# Substitutions in a nanobody designed against an ASCH domain

A lysine on one of the target's helices marked the modelled binding site, surrounded by side chains from the binder's CDR1 and CDR2 loops. The target was an ASCH domain-containing protein from Rhodobacterales, and the binder was a 118-residue nanobody (VHH).

Target sequence: MTNRHKMTFVNPTFHPGLNITVRHGDKWARLARIGDLIEIDGPEGVISAPVAGLLHCAEIADIPDGIMALEHDTDARNHTGLRRILDDIYGPTDSGLREVTVVFLTIE

Starting binder sequence: QVQLVETGGGLVQAGGSLRLSCATSGFTISDYEMGWYRQAPGKERELVASILRADITDYADSVKGRFTISRDNAKNTISLEMNSLKPDDTAVYYCNIIADSPRKQLNWGQGTQVTVSS

Computed backbone of the complex, before any changes:
């Protein structure tokens, strides 16, 4: 049976096809599996997106540039912008480095 | 109405323990990623512990091994057990859903002050 998970988004606007969302820490890498469904609360109801992949990185800078281009939020499509957004959501880290999980979602 | 009420703070000696509690209403905590944040004077609010569905947890490096986040879905409460407290843990502690702002200020409670003396 495919597991379903709720996920909260800052901006739940997505481009068709493969998107990423980036989350602090390793919790989503420990919870989600490829093929699970992410339920996204949007203004017009809940949409479901299959998890297409997971990438756990010890630091934001470890995310390859090509993967960054898949971020739905244009302000998060580079490492500096992503760090600022995650610092706004989670607060800064003690070390200044941020462990993250990249969740790949198929939209549409 | 969504409400978050933090309790359990106080003044303790270094090495002591406290248990914070977060009473929530207006939403079902088991559906969301929940966290404890803290804010010391002159510093930004920072996440110190978080809990996701299936009780998967994470901690800031500065508190790992000393703090434990837990939740009671039946009581709709989140707790933070704090052991081996240090003066650097002095802050106002807040709980919240780990979600975007524009609603962060509307969702923040009054917090509970933790003061750790040497």
């Amino acid at each position: 049976m495919t597991n379903r998970h709720k996920m909260t988004f800052v901006n739940p606007t997505f481009h068709p096809g493969l998107n990423i969302t980036v989350r602090h820490g390793d919790k989503w890498a420990r919870l989600a599996r490829i093929g699970d469904l992410i339920e996204i609360d949007g203004p017009e109801g809940v949409i479901s997106a299959p998890v297409a992949g997971l990438l756990h990185c010890a630091e934001i800078a470890d995310i390859p540039d090509g993967i960054m281009a898949l971020e739905h939020d244009t302000d998060a499509r580079n490492h500096t912008g992503l760090r600022r957004i995650l610092d706004d959501i989670y607060g800064p880290t003690d070390s200044g480095l941020r462990e993250v999980t990249v969740v790949f979602l198929t939209i549409e | 109405q969504v409400q978050l009420v933090e309790t359990g703070g106080g003044l303790v000696q270094a090495g002591g323990s406290l248990r914070l509690s977060c009473a929530t209403s207006g939403f079902t905590i088991s559906d969301y990623e929940m966290g404890w944040y803290r804010q010391a004077p002159g510093k930004e609010r920072e996440l110190v512990a978080s809990i996701l569905r299936a009780d998967i947890t994470d901690y800031a490096d500065s508190v790992k091994g000393r703090f434990t986040i837990s939740r009671d879905n039946a009581k709709n409460t989140i707790s933070l057990e704090m052991n081996s407290l240090k003066p650097d843990d002095t802050a106002v502690y807040y709980c919240n859903i780990i979600a975007d702002s524009p609603r962060k200020q509307l969702n923040w409670g009054q917090g509970t002050q933790v003061t750790v003396s040497s």

Nothing here was measured: the structures were predicted, and every binding outcome was inferred from them. Numbering ran sequentially along each chain, without an antibody scheme. Each variant made one substitution in the incumbent, the best design at that point.

## 1. D58T

Binder Asp58, in CDR2, rested against target Lys27, near the like charges of target Asp26 and Glu99. In silico, the D58T variant's affinity declined sharply relative to the incumbent. No reliable complex emerged. Attraction to the lysine may have mattered more than repulsion from the nearby acids.

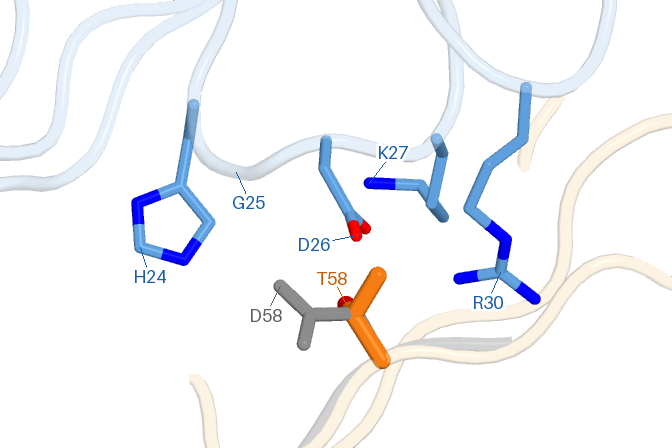
D58T overlaid on the earlier pose, with the old side chain gray, the new one orange, and target residues including Asp26, Lys27 and Arg30 blue. Throughout, dashed lines are the polar contacts of just the one model drawn; the description keeps to bonds found in a majority of the models.

## 2. D100I

Binder Asp100, in CDR3, contacted target Phe9 and hydrogen-bonded to the backbone of target Val10. If D100I went ahead, the incumbent was predicted to remain by far the better binder. The variant could not be placed with confidence, possibly because isoleucine's side chain cannot form hydrogen bonds.

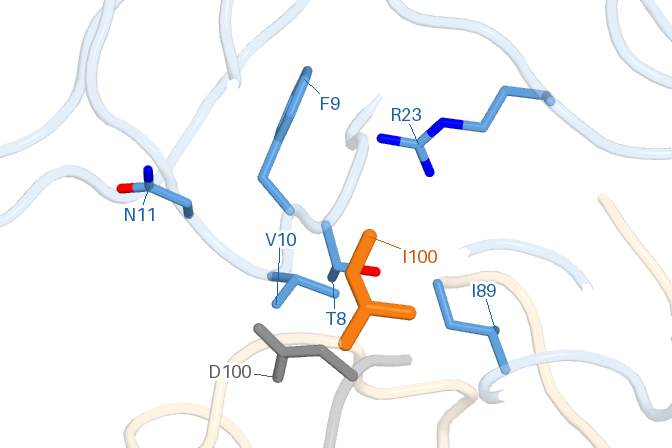
D100I beside target Thr8, Phe9 and Val10.

## 3. E33Y

Binder Glu33, in CDR1, lay against target Lys27 and formed a salt bridge with it. As a result of E33Y, much of the predicted affinity was lost. The binding pose became uncertain, plausibly because neutral tyrosine could not replace the charge pair.

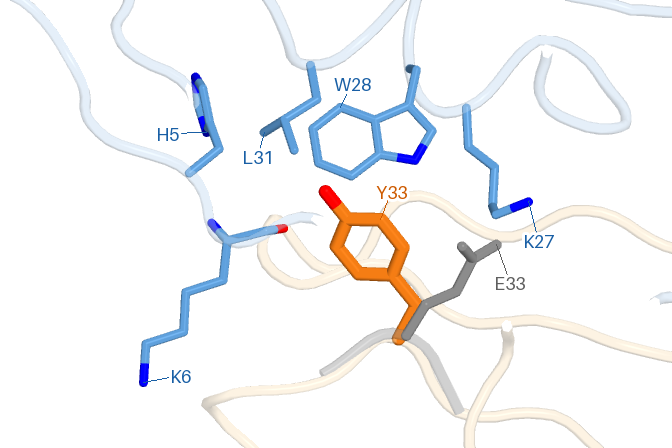
E33Y overlaid on the earlier pose, near target Lys27, Trp28 and Leu31.

## 4. S50E

Binder Ser50, in CDR2, hydrogen-bonded to target Lys27. In the S50E variant, modelled recognition of the target was far poorer than in the incumbent, and no dependable pose was found. Although its charge complements lysine, glutamate may have been too long for this space.

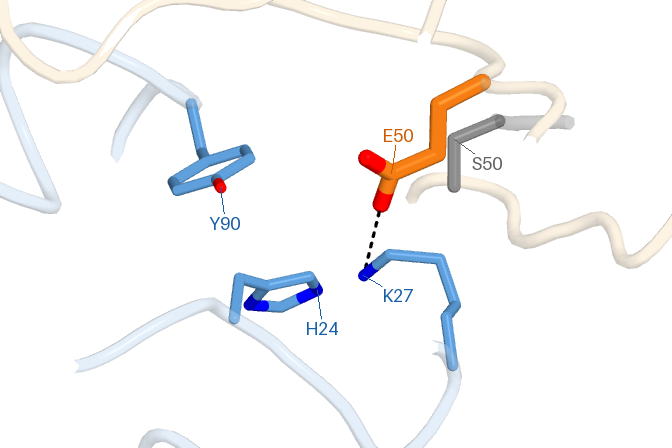
S50E with target His24, Lys27 and Tyr90.

## 5. S50W

S50W exchanged the same serine, and its bond to target Lys27, for a large aromatic side chain. The predicted consequence was greatly weakened binding. New contacts could not be assigned, but crowding and loss of the hydroxyl were likely causes.

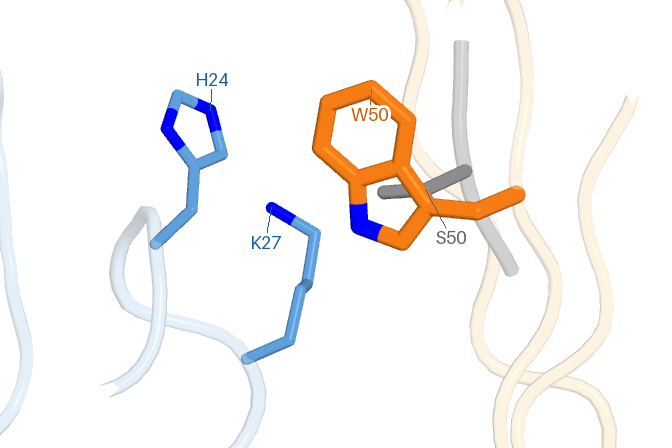
S50W with target His24 and Lys27.

## 6. S50Q

S50Q put a neutral amide where serine had bonded to target Lys27. The computed change in binding was a large decrease, again without a trustworthy pose. Acidic, aromatic and neutral polar replacements had all fared badly, suggesting that serine's small size mattered.

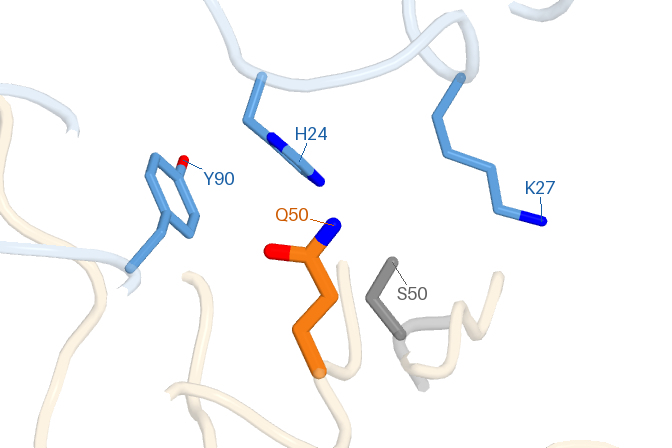
S50Q near target His24, Lys27 and Tyr90.

## 7. K104Y

Binder Lys104, in CDR3, had no consistent contact with the target. In silico, the K104Y variant's affinity was on par with the incumbent's. The tyrosine leaned on target Val10, but that contact apparently added little, and the substitution was not kept.

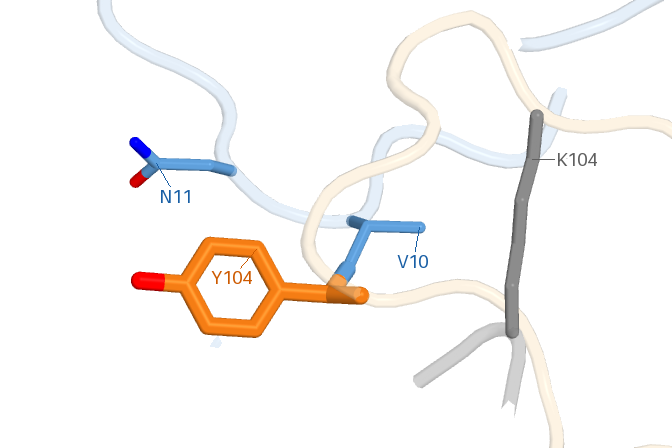
K104Y near target Val10 and Asn11, with the old binder overlaid on the new pose.

## 8. I98T

Binder Ile98, in CDR3, sat against target Tyr90. If I98T were adopted, the incumbent was expected to be the better binder. The variant had no well-defined pose. Smaller, more polar threonine probably made a poorer partner for the aromatic ring.

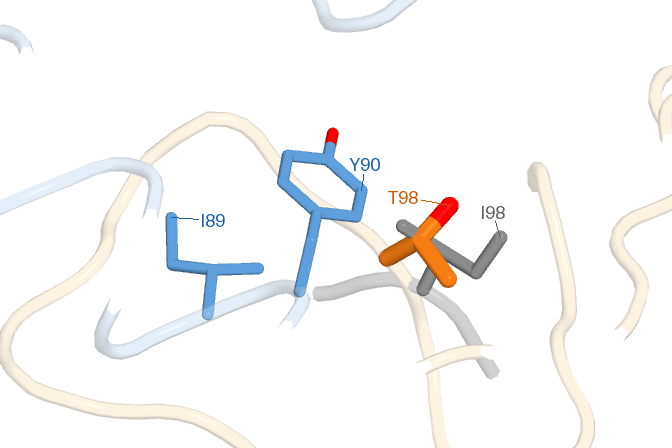
I98T beside target Ile89 and Tyr90.

## 9. E33F

E33F replaced the glutamate paired with target Lys27 by a nonpolar ring. As a result, predicted affinity fell steeply, and the complex could not be modelled reliably. Together with E33Y, this suggested a need for negative charge, although aromatic bulk could also explain both results.

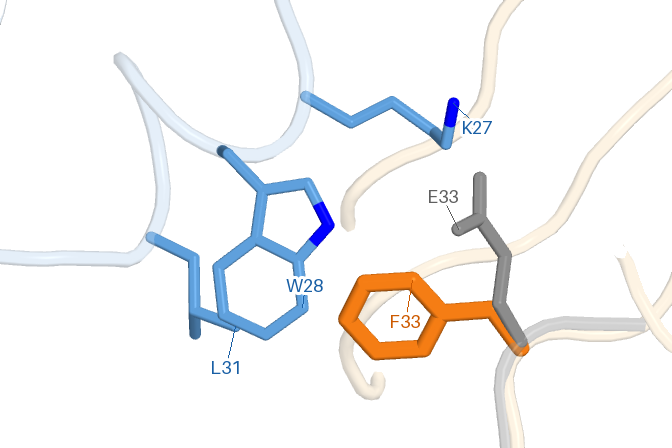
E33F overlaid on the earlier pose, near target Lys27, Trp28 and Leu31.

## 10. I56Q

Binder Ile56, in CDR2, lay across Lys27, Arg30 and Leu31 of the target helix. In the I56Q variant, predicted recognition was much poorer than in the incumbent. No convincing pose remained. A polar amide presumably suited neither the leucine nor the aliphatic stems of the basic residues.

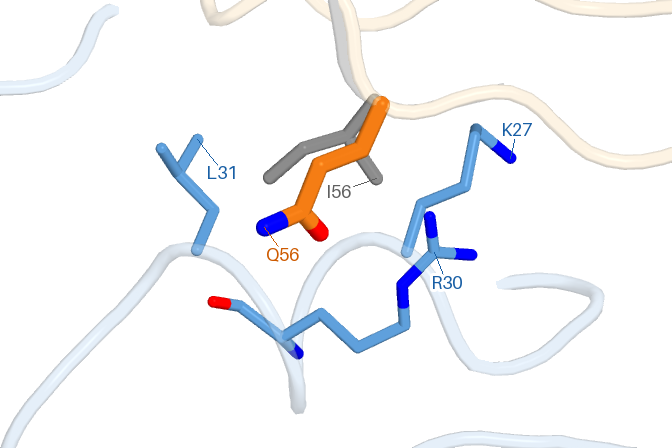
I56Q overlaid on the earlier pose, near target Lys27, Arg30 and Leu31.

## 11. R53T

Binder Arg53, in CDR2, hydrogen-bonded to the backbone of target Arg4. The modelled consequence of R53T was preserved binding, and the incumbent stayed.

Threonine made no lasting target contact, while binder Tyr32 gained one with target Thr8. Target Asp94 lost its hydrogen bonds with binder Ser62, but also its proximity to like-charged binder Glu46. These changes may have been minor or may have offset one another.

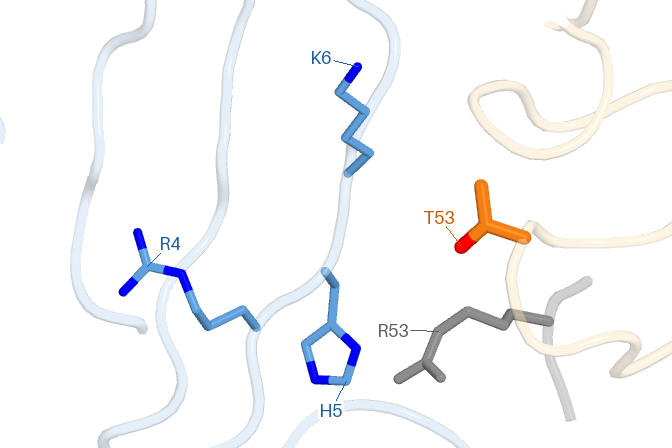
R53T with target Arg4, His5 and Lys6.

## 12. D100L

D100L replaced the aspartate that touched target Phe9 and bonded to the backbone of target Val10. The predicted change in binding was a large decrease, leaving the pose unresolved. As with isoleucine, a hydrocarbon side chain seemed unable to supply the polar interactions needed here.

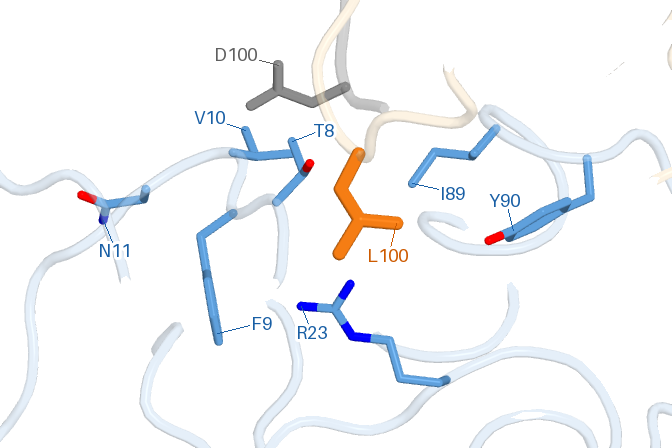
D100L near target Phe9, Val10 and Arg23.

## 13. R103P

Binder Arg103, in CDR3, made no persistent target contact. In silico, the R103P variant's affinity improved greatly, and it became the incumbent.

The proline settled against target Asp88 and Ile89. Binder Tyr32 now touched target Lys6 and hydrogen-bonded to target Asp41, while binder Glu33 added a salt bridge to target Arg23. Binder Tyr37 lost its contacts with target Ile89 and Tyr90, and the side chain of binder Asp100 lost its bond to the target Val10 backbone.

Proline restricts the backbone and may have held CDR3 in a better-fitting shape. That effect could not be separated from the new packing or the removal of arginine's charge.

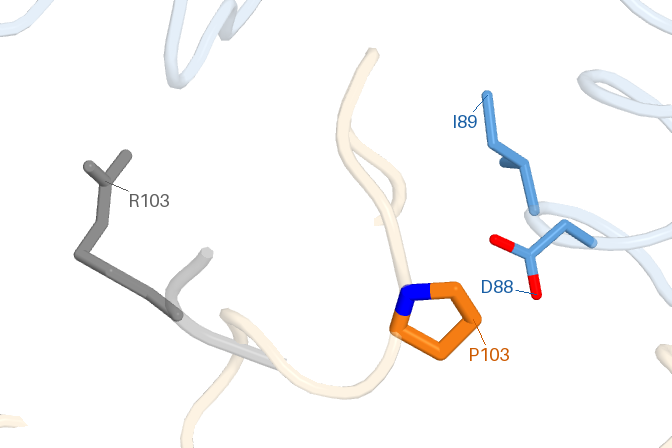
R103P beside target Asp88 and Ile89, with the old binder overlaid on the new pose.

## 14. S101G

In the incumbent, now carrying R103P, CDR3 residue Ser101 contacted target Val10. With S101G added, that incumbent was predicted to be outperformed, so both substitutions were carried forward.

Glycine only grazed target Val10 and Ile89, but binder Ile97 now met target Thr8 and binder Pro102 met target Val10. Binder Asp31 lost its salt bridge to target Lys6. Glycine's small size and backbone freedom may have let its neighbours sit closer to the target.

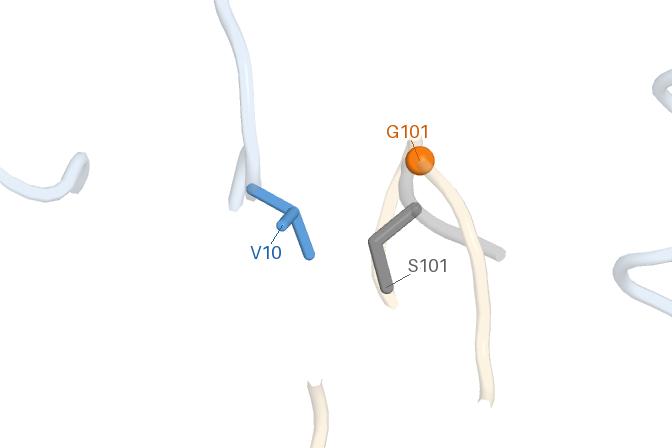
S101G beside target Val10.

## 15. I56V

I56V shortened the CDR2 side chain lying on target Lys27, Arg30 and Leu31. As a result, predicted affinity was neither gained nor lost, and isoleucine was retained. Valine kept the same partners, although binder Arg53 lost contact with target Leu31. A smaller aliphatic group appeared sufficient.

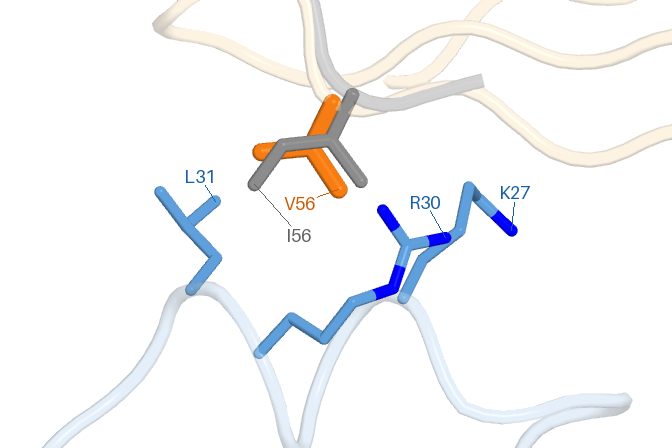
I56V with target Lys27, Arg30 and Leu31.

## 16. L106R

Binder Leu106, in CDR3, only brushed target Val10. In the L106R variant, computed recognition was poorer than in the incumbent. Arginine made only glancing contact with target Val10 and Ile89, so the contacts did not explain the decline.

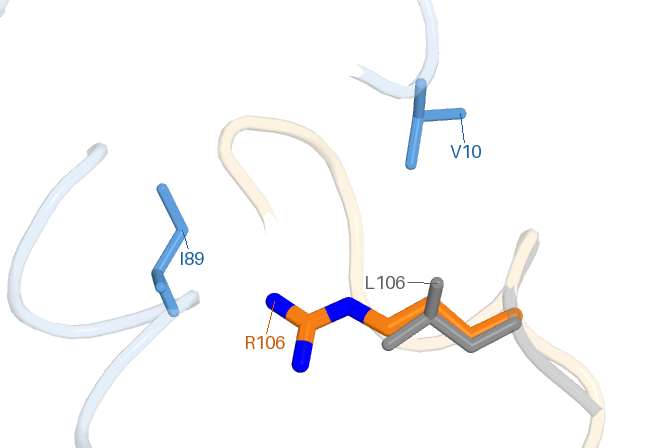
L106R near target Val10 and Ile89.

## 17. I56L

I56L moved the branch point of the side chain facing target Lys27, Arg30 and Leu31. The predicted consequence was essentially unchanged binding, and the incumbent stood.

Leucine kept those partners, supporting a preference for aliphatic character over exact shape. Elsewhere, binder Asp31 regained its salt bridge to target Lys6, binder Asp58 traded contact with target Lys27 for a hydrogen bond to target His24, and binder Asp61 approached like-charged target Asp94. Binder Glu33 and Thr57 lost their links to target Arg23 and Arg30, respectively.

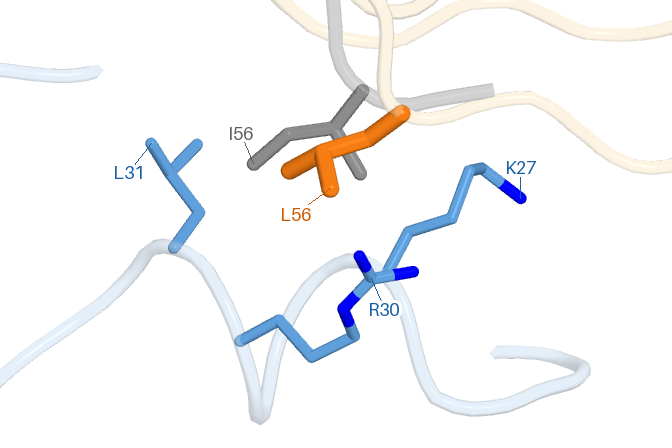
I56L with target Lys27, Arg30 and Leu31.

## 18. D58Q

D58Q placed a longer, neutral side chain where binder Asp58 touched target Lys27. The computed change in binding was a large decrease, and no credible pose was obtained. Both threonine and glutamine had removed the carboxylate, which suggested that it mattered even without an assigned salt bridge.

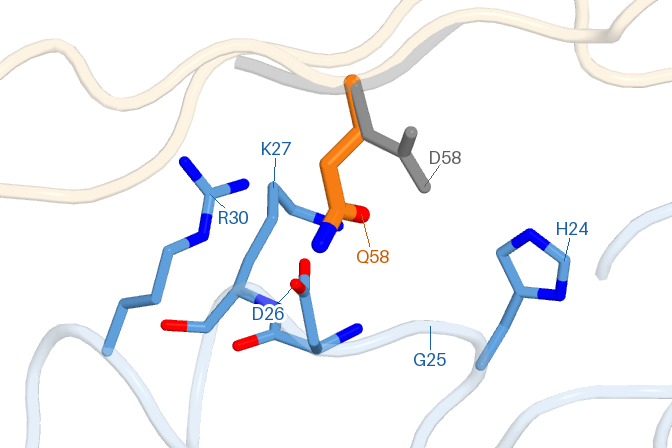
D58Q overlaid on the earlier pose, near target His24, Asp26 and Lys27.

## The best design and what the target favored

The best design combined R103P and S101G. It was predicted to bind far better than the starting nanobody, and its interface was modelled with confidence.

Final binder sequence: QVQLVETGGGLVQAGGSLRLSCATSGFTISDYEMGWYRQAPGKERELVASILRADITDYADSVKGRFTISRDNAKNTISLEMNSLKPDDTAVYYCNIIADGPPKQLNWGQGTQVTVSS

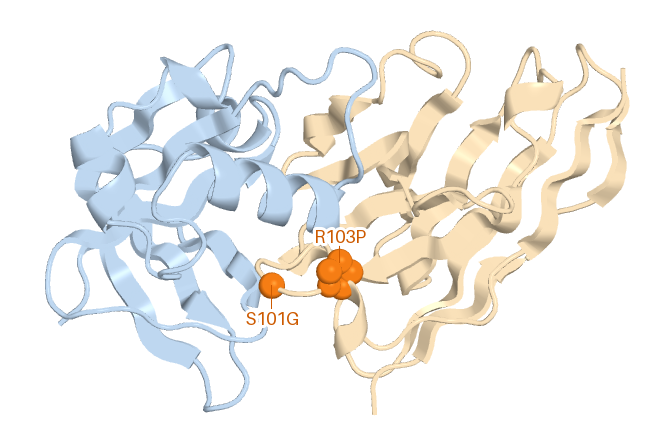
The final complex, with the target pale blue, the binder pale orange, and the side chains changed by S101G and R103P as orange spheres.

Around target Lys27, the predictions favored acids at binder positions 33 and 58, a small hydrogen-bonding serine at 50, and an aliphatic residue at 56, whether isoleucine, valine or leucine. Binder Leu52 also covered this helix, and framework Leu47 made a backbone hydrogen bond with target Tyr90, but neither was varied.

In CDR3, the predictions favored hydrophobic Ile98 against target Tyr90 and polar Asp100, which in the final model hydrogen-bonded to target Thr21 and His72 and paired its backbone with target Thr8 and Val10. Glycine at 101 and proline at 103 supplied the gains, probably in part through loop shape. Binder positions 53 and 104 each tolerated a substitution without benefit.

The predictions argued against aromatic residues at binder position 33, larger side chains at 50, glutamine at 56, neutral replacements at 58, threonine at 98, aliphatic residues at 100 and arginine at 106.